# Reading a predicted interface on an IrrE N-terminal-like protein, change by change

The target is the IrrE N-terminal-like domain-containing protein from Domibacillus.

Target sequence: MTYTKTHLEDFVEALYRNMNIDNPEDIDMELIAHRLGIVIDYVDAPSKSVYAAGFVVILVNKQLPPPLQWQDFAHELAHVLRHAGNQNLLPSGLRMMQEWQADHFAAYFCVPGFMLEKIQFPPSLEETILIVSEKFNVMPWFAAARFNQWFNRFFF

Starting binder sequence: DVTLKSLRKENDLASGQLFLRKRALQQQKKDGGDKEELQRQIDEVKAAYLAVVKDYLRRAAVVRKEKGLTPDEDD

Computed backbone of the complex, before any changes:
């Protein structure tokens, strides 16, 4: 487990706790956007974050299935948080988050470690991946990558 | 050359269609459709989803081994 990974887990947990979202079934993309002061707009174009008229807008590609929309939202949220300009709201570890780190943030934000640790998983890795995919509304490969990353931090 | 990124793109295509199919069946069940038949179809889609997970995990492991990556590394 690296220092950067520990800070990101803590930051994500703090975000969710502050929004009173403690379990996967409480996760709602539009509610999260609302509580973070972000406008969502569904467009027929690749997902993107834009800053217009004093508002932060995340454009979500409406052509994508919901898990990919959620993953895109989290990816764009990383960019929004980096651009927020309010350094008092961001831990120092996330102020160092670069645009190349947006996918890394999306994995932690979509599948938070503090929610994962509350789930009792079956012995089968494949069934575990399906559970994570369904509970957190993410694609199977995304669930697999995040679960493996989270699980491996307990083995050095 | 097969990469983890290319495998993920293939996985997105296969699983995206299955995800939409499952959600449509679940909605039909909530709307008062034949619960037993719709549940059977949902179970078939879940089995297909599991097969997609197994295929991705198997192929990703091969790519990681060929590139000398650990289970949590990307290429």
């Amino acid at each position: 487990m690296t220092y950067t990974k520990t800070h990101l887990e803590d930051f994500v947990e703090a975000l969710y706790r502050n929004m009173n979202i403690d379990n996967p079934e409480d996760i709602d993309m539009e509610l999260i956007a609302h509580r973070l002061g972000i406008v969502i707009d569904y467009v027929d174009a690749p997902s993107k974050s834009v800053y217009a008229a004093g508002f932060v807008v995340i454009l979500v590609n409406k052509q994508l299935p919901p898990p990919l929309q959620w993953q895109d939202f989290a990816h764009e949220l990383a960019h929004v948080l980096r651009h927020a300009g309010n350094q008092n709201l961001l831990p120092s570890g996330l102020r160092m988050m670069q645009e190349w780190q947006a996918d890394h943030f999306a994995a932690y934000f979509c599948v938070p470690g503090f929610m994962l640790e509350k789930i009792q998983f079956p012995p089968s890795l494949e069934e575990t991946i399906l559970i994570v995919s369904e509970k957190f509304n993410v694609m199977p490969w995304f669930a697999a990558a995040r679960f493996n990353q989270w699980f491996n931090r307990f083995f050095f | 050359d097969v990469t983890l990124k290319s495998l993920r793109k293939e996985n997105d295509l296969a699983s995206g269609q299955l995800f939409l199919r499952k959600r449509a069946l679940q909605q039909q069940k909530k709307d008062g459709g034949d619960k037993e038949e719709l549940q059977r179809q949902i179970d078939e889609v879940k089995a297909a989803y599991l097969a997609v997970v197994k295929d991705y995990l198997r192929r990703a492991a091969v790519v990681r081994k060929e590139k000398g990556l650990t289970p949590d590394e990307d290429d």

Every structure and every outcome below is computed, with binding judged from modelled complexes rather than measured in a lab.

## Step 1: Arg8Glu and Asp12Ser

Q: Both positions lie on the binder's first helix. Arg8 packs against the target's Trp141, while Asp12 rests on the target's Leu68 and hydrogen-bonds to Trp141. What happens when Arg8 becomes glutamate and Asp12 becomes serine?

A: Predicted binding is essentially unchanged, so the starting design remains the parent. Glu8 still packs against Trp141, and Ser12 keeps both the Leu68 contact and the hydrogen bond to Trp141. Serine is smaller than aspartate but still polar, which probably explains why the bond survives.

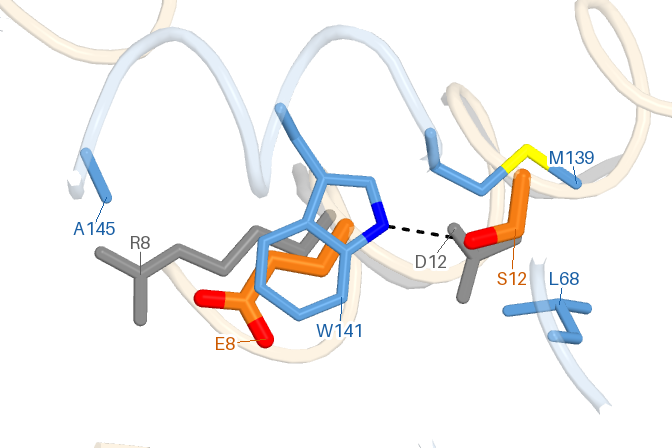
Close-up of Arg8Glu and Asp12Ser beside the target's Leu68, Met139, Trp141 and Ala145, with old side chains gray, new ones orange and target residues blue. These views use one predicted model apiece and draw its polar contacts as dashes; the text goes by what most predictions agree on, which may be fewer bonds.

## Step 2: Leu57Met and Pro71Gly

Q: Leu57, on the binder's second helix, packs against Leu125 and Glu126 of the target. Pro71, in the loop near the binder's end, makes only slight contact with the target's Asn148. Can methionine and glycine take their places?

A: Predicted binding is much weaker, and the model no longer settles on a trustworthy arrangement. The parent stays. Methionine and glycine are both more flexible than the residues they replace, which may contribute, but the pair can't be separated.

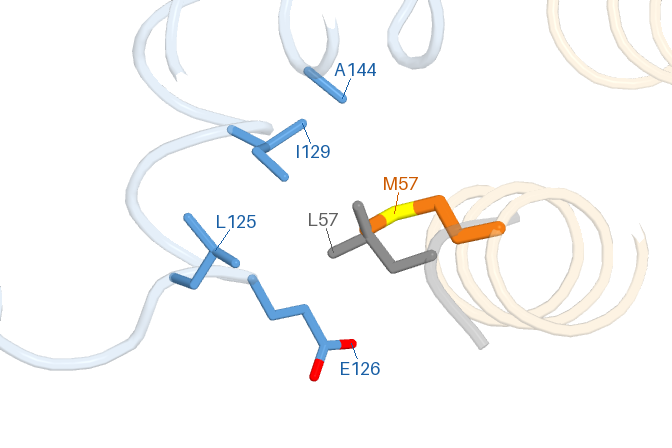
Close-up of Leu57Met with the target's Leu125, Glu126, Ile129 and Ala144.

## Step 3: Lys46His and Lys54Glu

Q: Two lysines on the binder's second helix change. Lys46 lightly contacts the target's Leu130 and Glu134, and Lys54 packs along the target's Glu126. What do histidine at 46 and glutamate at 54 do?

A: The model loses its confident placement of the binder, and predicted binding is far weaker. The parent is kept. A likely contributor is charge: Glu54 would put a negative side chain next to the target's negative Glu126.

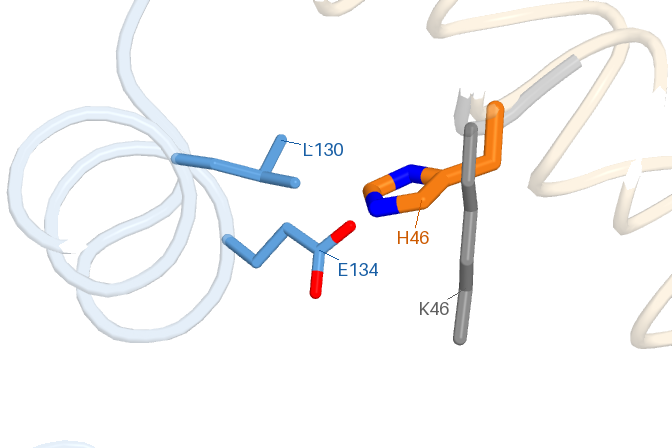
Close-up of Lys46His, drawn on the parent's pose, with the target's Leu130 and Glu134.

## Step 4: Leu13Arg and Phe19Asp

Q: On the first helix, Leu13 has no steady contact with the target, while Phe19 packs against the target's Pro66 and Pro67. Does the design gain or lose when Leu13 becomes arginine and Phe19 becomes aspartate?

A: Predicted binding is stronger, and this design becomes the parent. Arg13 still finds no steady target contact, and Asp19 keeps only Pro67. Elsewhere, the binder's Arg23 gains a hydrogen bond to the target's Asn137. That bond may help, but the contacts don't fully explain the gain or say which change earns it.

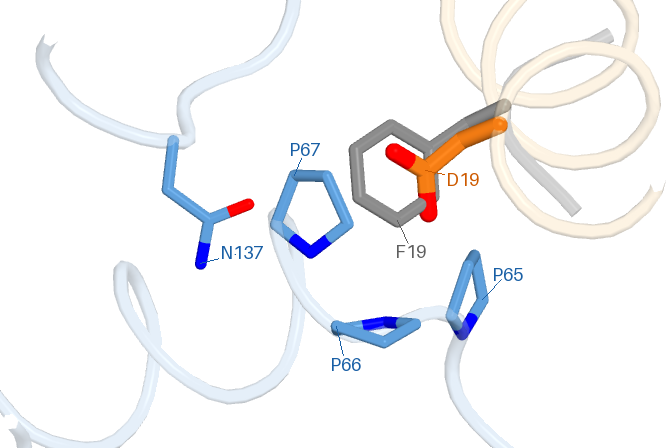
Close-up of Phe19Asp with the target's Pro65, Pro66, Pro67 and Asn137.

## Step 5: Asp19Met and Leu50Glu

Q: Asp19 now packs against the target's Pro67. Leu50, on the second helix, packs against the target's Glu126. What follows if Asp19 becomes methionine and Leu50 becomes glutamate?

A: Predicted binding is much weaker, so the parent holds. Met19 keeps Pro67, but Glu50 is left with a slight contact to Leu130. Asn11 loses its packing and hydrogen bond at Trp141, and Asp12 trades Leu68 for Met139. Tyr49 does gain a hydrogen bond to the target's Ser133, and Val53 reaches Leu130. Repulsion between Glu50 and the nearby acidic Glu126 is a plausible part of the loss.

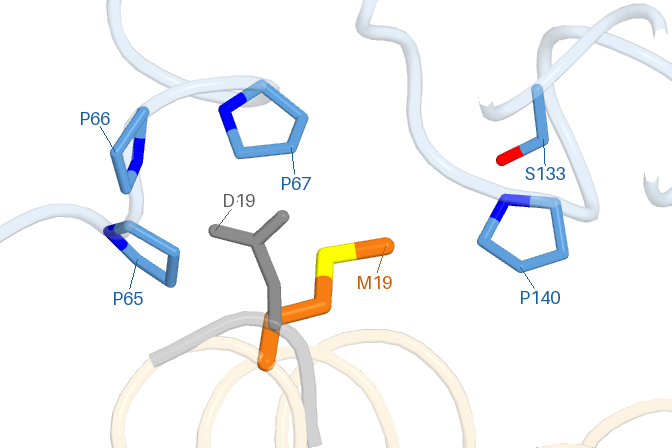
Close-up of Asp19Met with the target's Pro65, Pro66, Pro67, Ser133 and Pro140.

## Step 6: Asn11Gly and Lys22Arg

Q: Asn11, on the first helix, packs against Trp141, and its side chain hydrogen-bonds to that residue's backbone. Lys22, further along the same helix, has a slight contact with the target's Glu134. How do glycine at 11 and arginine at 22 fare?

A: The prediction is for weaker binding, and the parent stays. Neither new residue holds a steady target contact. Glycine has no side chain with which to replace asparagine's bond and packing, a likely reason for at least part of the drop.

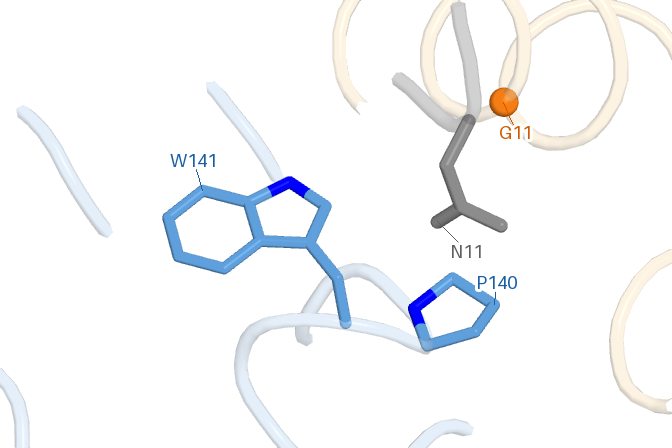
Close-up of Asn11Gly with the target's Pro140 and Trp141.

## Step 7: Leu20Tyr and Arg23Leu

Q: Leu20 and Arg23 sit near the end of the first helix. Leu20 packs against the target's Pro65. Arg23 packs against Pro66 and hydrogen-bonds to Asn137. Would tyrosine at 20 and leucine at 23 serve as well?

A: Not in the model: predicted binding is weaker, and the parent is unchanged. Tyr20 keeps Pro65 and adds a hydrogen bond to the backbone of the target's Gln63. Leu23 still covers Pro66 but loses Asn137, probably because its side chain is purely nonpolar. The new bond at 20 doesn't make up the difference.

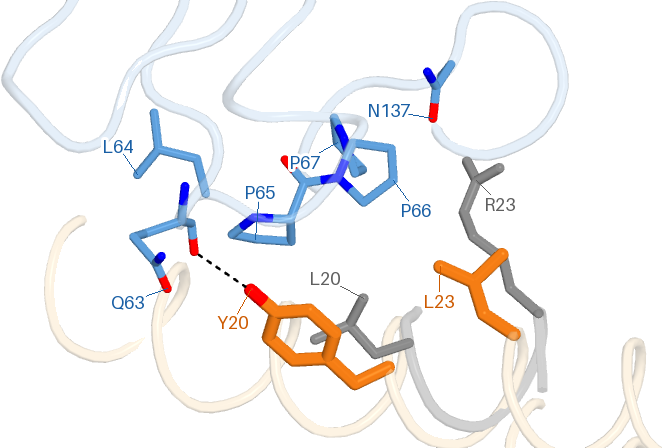
Close-up of Leu20Tyr and Arg23Leu with the target's Gln63, Leu64, Pro65, Pro66, Pro67 and Asn137.

## Step 8: Lys46Tyr and Lys54Val

Q: Back on the second helix, Lys46 only grazes the target's Leu130, and Lys54 packs along Glu126. What if Lys46 becomes tyrosine and Lys54 becomes valine?

A: This pair gives stronger predicted binding and becomes the parent. Tyr46 packs against Glu134 and hydrogen-bonds to it, while the binder's Lys22 forms a salt bridge with the same residue. Val54 still packs against Glu126. The better use of Glu134, a charged residue that favors polar or positive partners, is a reasonable explanation, though the two changes arrive together.

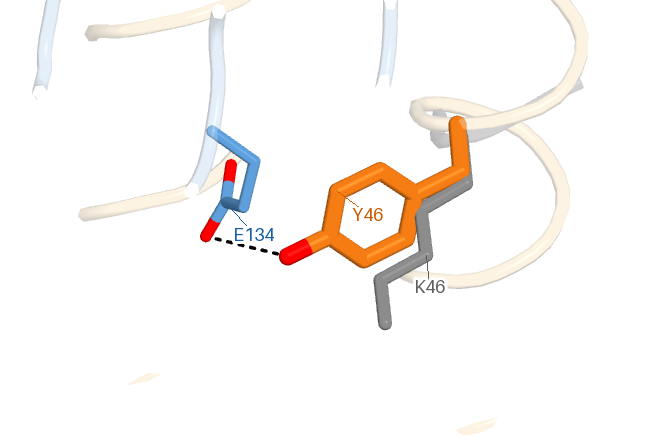
Close-up of Lys46Tyr with the target's Glu134.

## Step 9: Asp12Leu and Leu50Ile

Q: Asp12 packs against Leu68 and Trp141 and hydrogen-bonds to Trp141. Leu50 packs against Glu126, Glu127 and Leu130. Can the first become leucine and the second isoleucine?

A: The binder's placement becomes unreliable and predicted binding falls sharply, leaving the parent in place. Leucine's side chain cannot hydrogen-bond to Trp141, which probably hurts. Whether isoleucine's different shape at 50 adds to the damage can't be told from this pair.

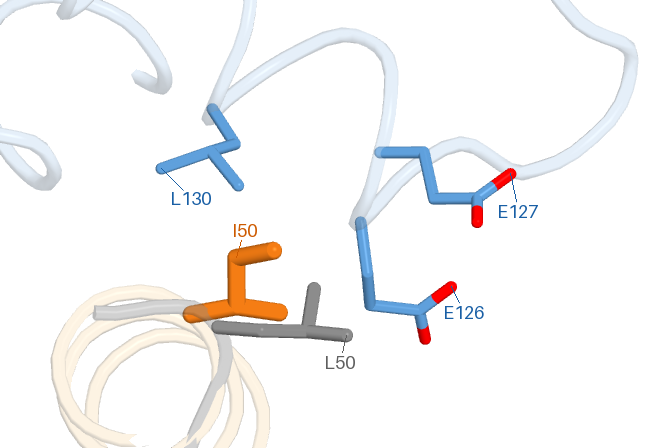
Close-up of Leu50Ile, drawn on the parent's pose, with the target's Glu126, Glu127 and Leu130.

## Step 10: Ser15Ile and Asp19Phe

Q: On the first helix, Ser15 packs against the target's Pro140 and Asp19 against Pro67. The changes put isoleucine at 15 and bring back the starting design's phenylalanine at 19. Does more nonpolar surface help here?

A: It doesn't in the prediction, where binding is much weaker and no dependable pose emerges. The parent stands. Isoleucine is considerably bulkier than serine and may crowd the contact with Pro140. Phe19 was accommodated in the starting design, so it seems less likely to account for the whole collapse.

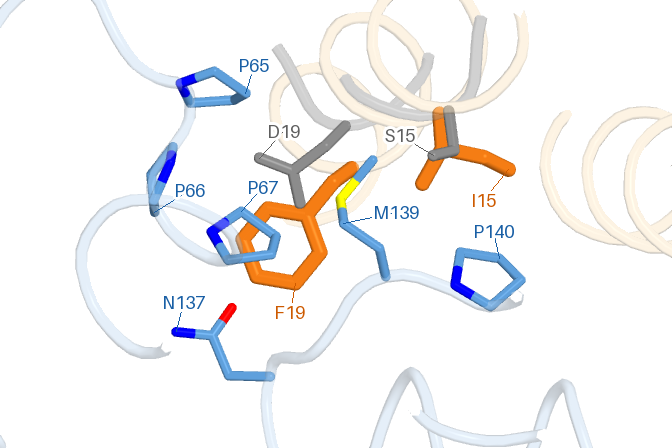
Close-up of Ser15Ile and Asp19Phe with the target's Pro65, Pro66, Pro67, Asn137, Met139 and Pro140.

## Step 11: Leu20Met and Arg23Tyr

Q: Leu20 packs against Pro65; Arg23 packs against Pro66 and hydrogen-bonds to Asn137. What happens with methionine at 20 and tyrosine at 23?

A: Predicted binding is far weaker, with no clear placement of the binder, and the parent carries on. Tyrosine is aromatic and uncharged, so it may be a poor stand-in for arginine's long, charged chain. Which change does more harm is unknown.

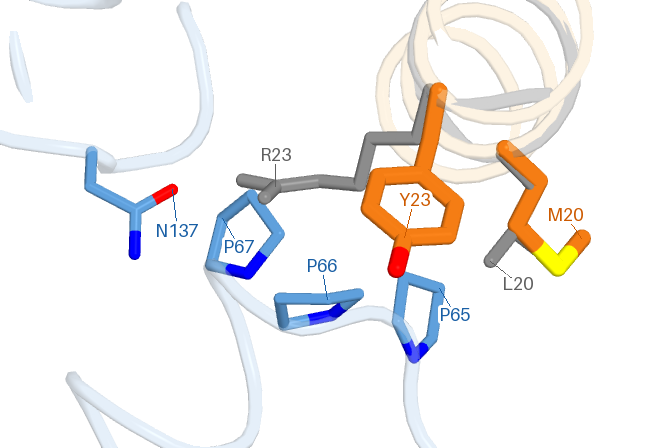
Close-up of Leu20Met and Arg23Tyr, drawn on the parent's pose, with the target's Pro65, Pro66, Pro67 and Asn137.

## Step 12: Leu20Tyr and Asp72Thr

Q: Tyrosine at 20 is paired here with a change in the binder's final loop. Leu20 packs against Pro65, and Asp72 has slight contact with the target's Gln149 and Asn152. How does the design respond when Asp72 becomes threonine?

A: Confidence in the pose disappears and predicted binding is much weaker, so the parent remains. Threonine removes a negative charge, but Asp72's faint contacts don't explain so large a loss. Tyr20 kept a defined pose in step 7, beside a different partner change and in an earlier parent.

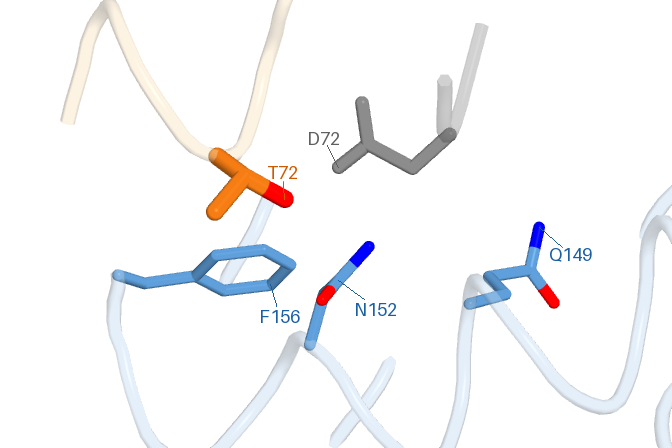
Close-up of Asp72Thr, drawn on the parent's pose, with the target's Gln149, Asn152 and Phe156.

## Step 13: Tyr56Lys and Leu57Lys

Q: These neighbors sit on the second helix. Tyr56 packs against Trp141 and Ala144, and Leu57 against Leu125 and Glu126. Could a pair of lysines replace them, perhaps drawn by Glu126?

A: The model says no: predicted binding is much weaker and the pose is lost. The parent is retained. Lysine offers neither tyrosine's aromatic ring nor leucine's compact nonpolar surface, so it is probably a poor match for Trp141, Ala144 and Leu125.

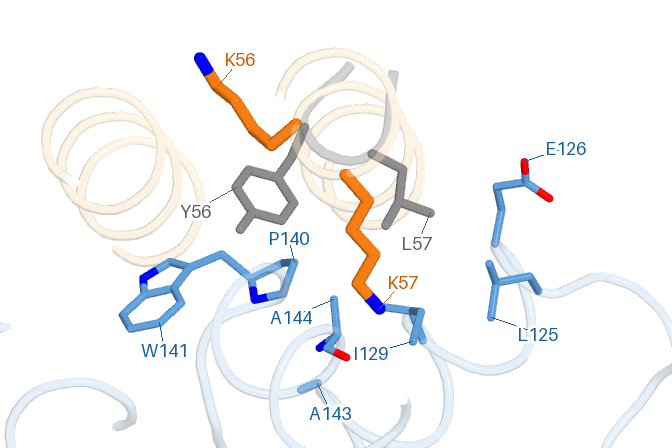
Close-up of Tyr56Lys and Leu57Lys, drawn on the parent's pose, with the target's Leu125, Glu126, Ile129, Pro140, Trp141, Ala143 and Ala144.

## Step 14: Lys22Leu and Tyr46Asn

Q: Two residues from different helices meet the target's Glu134: Lys22 through a salt bridge, Tyr46 through packing and a hydrogen bond. What if they become leucine and asparagine?

A: Predicted binding drops steeply and the binder is no longer placed with confidence, so the parent is kept. Leucine carries no charge and cannot form the salt bridge. With both partners of Glu134 altered at once, their separate contributions stay hidden.

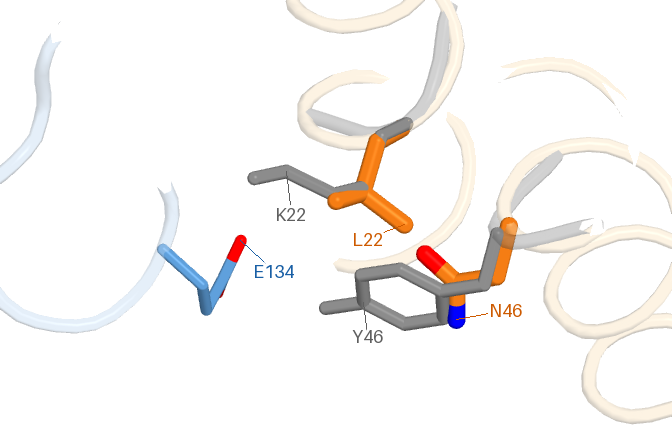
Close-up of Lys22Leu and Tyr46Asn, drawn on the parent's pose, with the target's Glu134.

## Step 15: Ser15Ala and Tyr46Lys

Q: Ser15 packs against Pro140, and Tyr46 packs against and hydrogen-bonds to Glu134. Now 15 becomes alanine, and 46 returns to the starting design's lysine. Is that a step back?

A: On the contrary, predicted binding is stronger, and this design becomes the parent. Ala15 keeps Pro140. Lys46 packs against Leu130 and forms a salt bridge with Glu134, a natural pairing of opposite charges that may drive the gain. Asn11 also reaches Pro140 and Tyr49 hydrogen-bonds to Ser133, while Asp12 loses its packing on Trp141. The pair shares the credit.

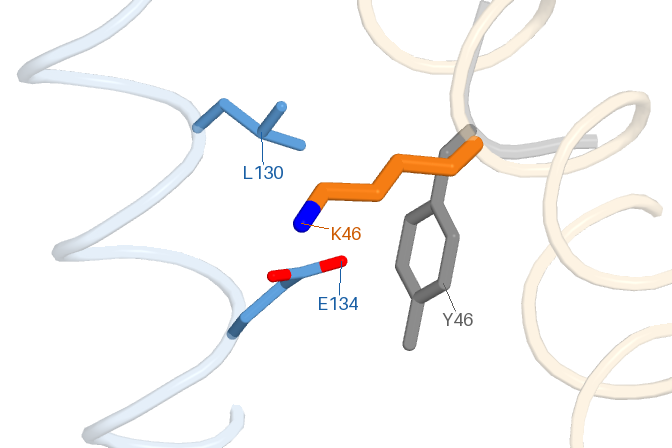
Close-up of Tyr46Lys with the target's Leu130 and Glu134.

## Step 16: Arg8Lys and Val53Thr

Q: Arg8 packs against Trp141. Val53, on the second helix, packs against Glu126, Ile129 and Pro140. Both changes look modest: lysine at 8, threonine at 53. Are they?

A: Predicted binding is much weaker, and the binder shifts on the target. The parent stays. Lys8 still meets Trp141, but Thr53 contacts Pro140 and Trp141 instead of Glu126 and Ile129. Asn11 loses all its contacts with Pro140 and Trp141, though Gln26 gains a hydrogen bond to Glu134. Threonine is more polar than valine and probably suits the nonpolar Ile129 less well.

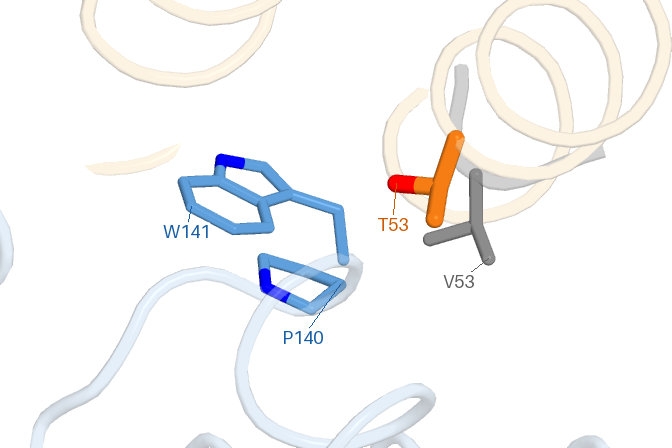
Close-up of Val53Thr, with the old binder laid onto the new pose, beside the target's Pro140 and Trp141.

## Step 17: Tyr56Arg and Leu57Asn

Q: Tyr56 packs against Trp141, and Leu57 against Leu125 and Glu126. Do arginine and asparagine work at these positions?

A: The pose dissolves and predicted binding is far weaker; the parent is unchanged. Asparagine is polar where leucine met Leu125, a likely mismatch. Arginine can sometimes stack on aromatic rings, but any such benefit doesn't rescue this pair.

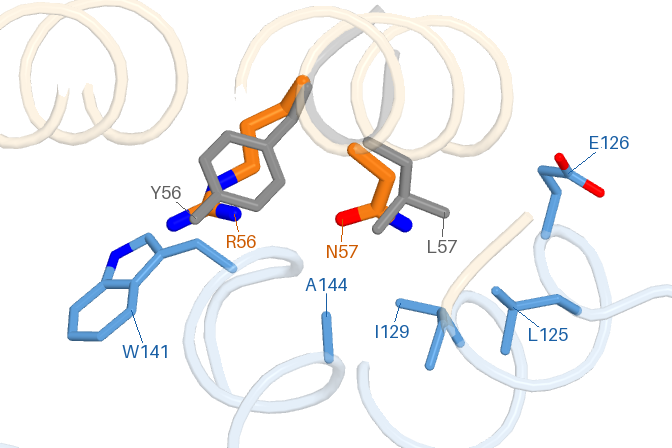
Close-up of Tyr56Arg and Leu57Asn, drawn on the parent's pose, with the target's Leu125, Glu126, Ile129, Trp141 and Ala144.

## Step 18: Asp12Tyr and Asp19Tyr

Q: Two aspartates on the first helix both become tyrosine. Asp12 packs against Leu68 and hydrogen-bonds to Trp141; Asp19 packs against Pro67. Does adding aromatic rings pay off?

A: Predicted binding is much weaker, with no reliable pose, and the parent holds. Tyrosine can hydrogen-bond, but it is far larger than aspartate, and that bulk may not fit at 12 between Leu68 and Trp141.

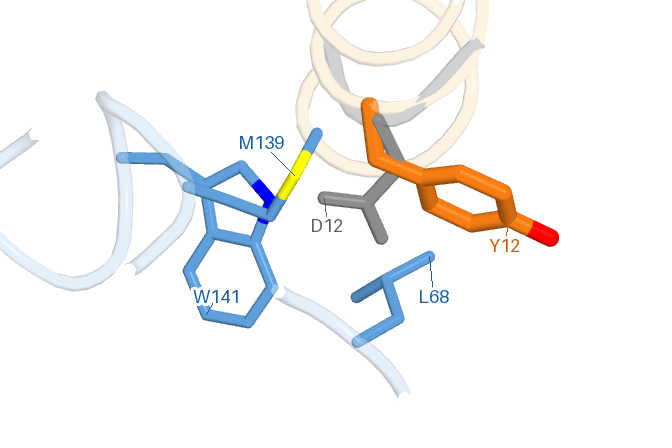
Close-up of Asp12Tyr with the target's Leu68, Met139 and Trp141.

## Step 19: Asp19Thr and Leu57Phe

Q: Asp19 packs against Pro67, and Leu57 against Leu125 and Glu126. What do threonine at 19 and phenylalanine at 57 bring?

A: They bring much weaker predicted binding and no settled pose, so the parent survives. Phenylalanine is nonpolar like leucine, but its larger, flat ring may not fit the same space. Threonine's share is unclear.

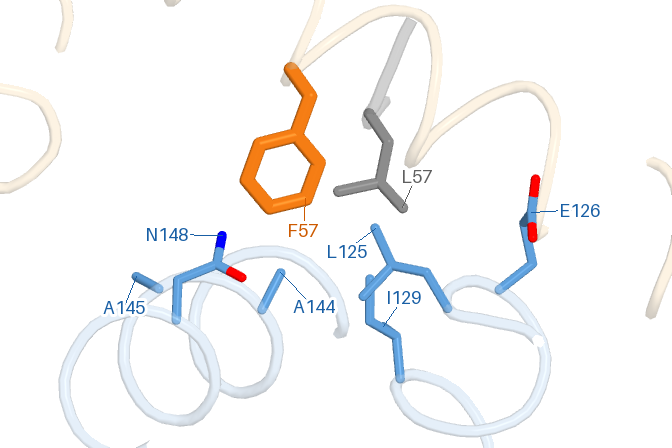
Close-up of Leu57Phe with the target's Leu125, Glu126, Ile129, Ala144, Ala145 and Asn148.

## The final design

The overall best is the design from step 15, with far stronger predicted binding than the starting design. It differs from the start by Leu13Arg, Ser15Ala, Phe19Asp and Lys54Val; position 46 is lysine in both.

Final binder sequence: DVTLKSLRKENDRAAGQLDLRKRALQQQKKDGGDKEELQRQIDEVKAAYLAVVVDYLRRAAVVRKEKGLTPDEDD

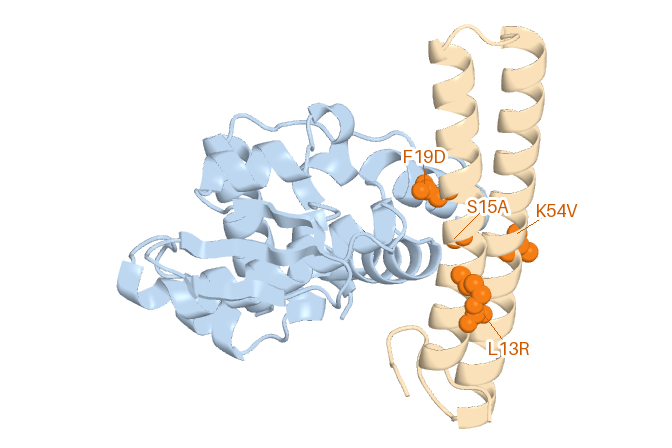
The whole final complex, with the target in pale blue, the binder in pale orange and the side chains that differ from the start as orange spheres.

## What this target wants from a binder

The predictions favor a first helix that treats Trp141 with small polar side chains. Asn11 bonds to its backbone, and Asp12 bonds to it while resting on Leu68. Serine at 12 looks acceptable, whereas leucine and tyrosine appear only in failed pairs. Position 15, against Pro140, seems to want something small: serine and alanine work, and isoleucine comes with a collapse.

Along the target's Pro65 to Pro67, Leu20 supplies nonpolar contact, and Arg23 combines packing with a hydrogen bond to Asn137. Both replacements tried at 23 accompany weaker predicted binding. Asp19 belongs to the best design, though its contacts don't explain why.

The second helix needs nonpolar side chains at Leu50, Val53 and Leu57, facing Leu125, Ile129 and Leu130, plus an aromatic Tyr56 against Trp141. No substitute tried at these four positions holds up, even similar ones, but each was tested alongside another change. Lysine at 46 suits the acidic Glu134.

What to avoid is mainly negative charge near Glu126: glutamate at 50 and at 54 both appear in much weaker predictions, while valine at 54 sits in the best design. Extra bulk at 12 or 15 and polar side chains at 53 or 57 also look risky. Since changes came in pairs, these remain predicted preferences, best tested one at a time.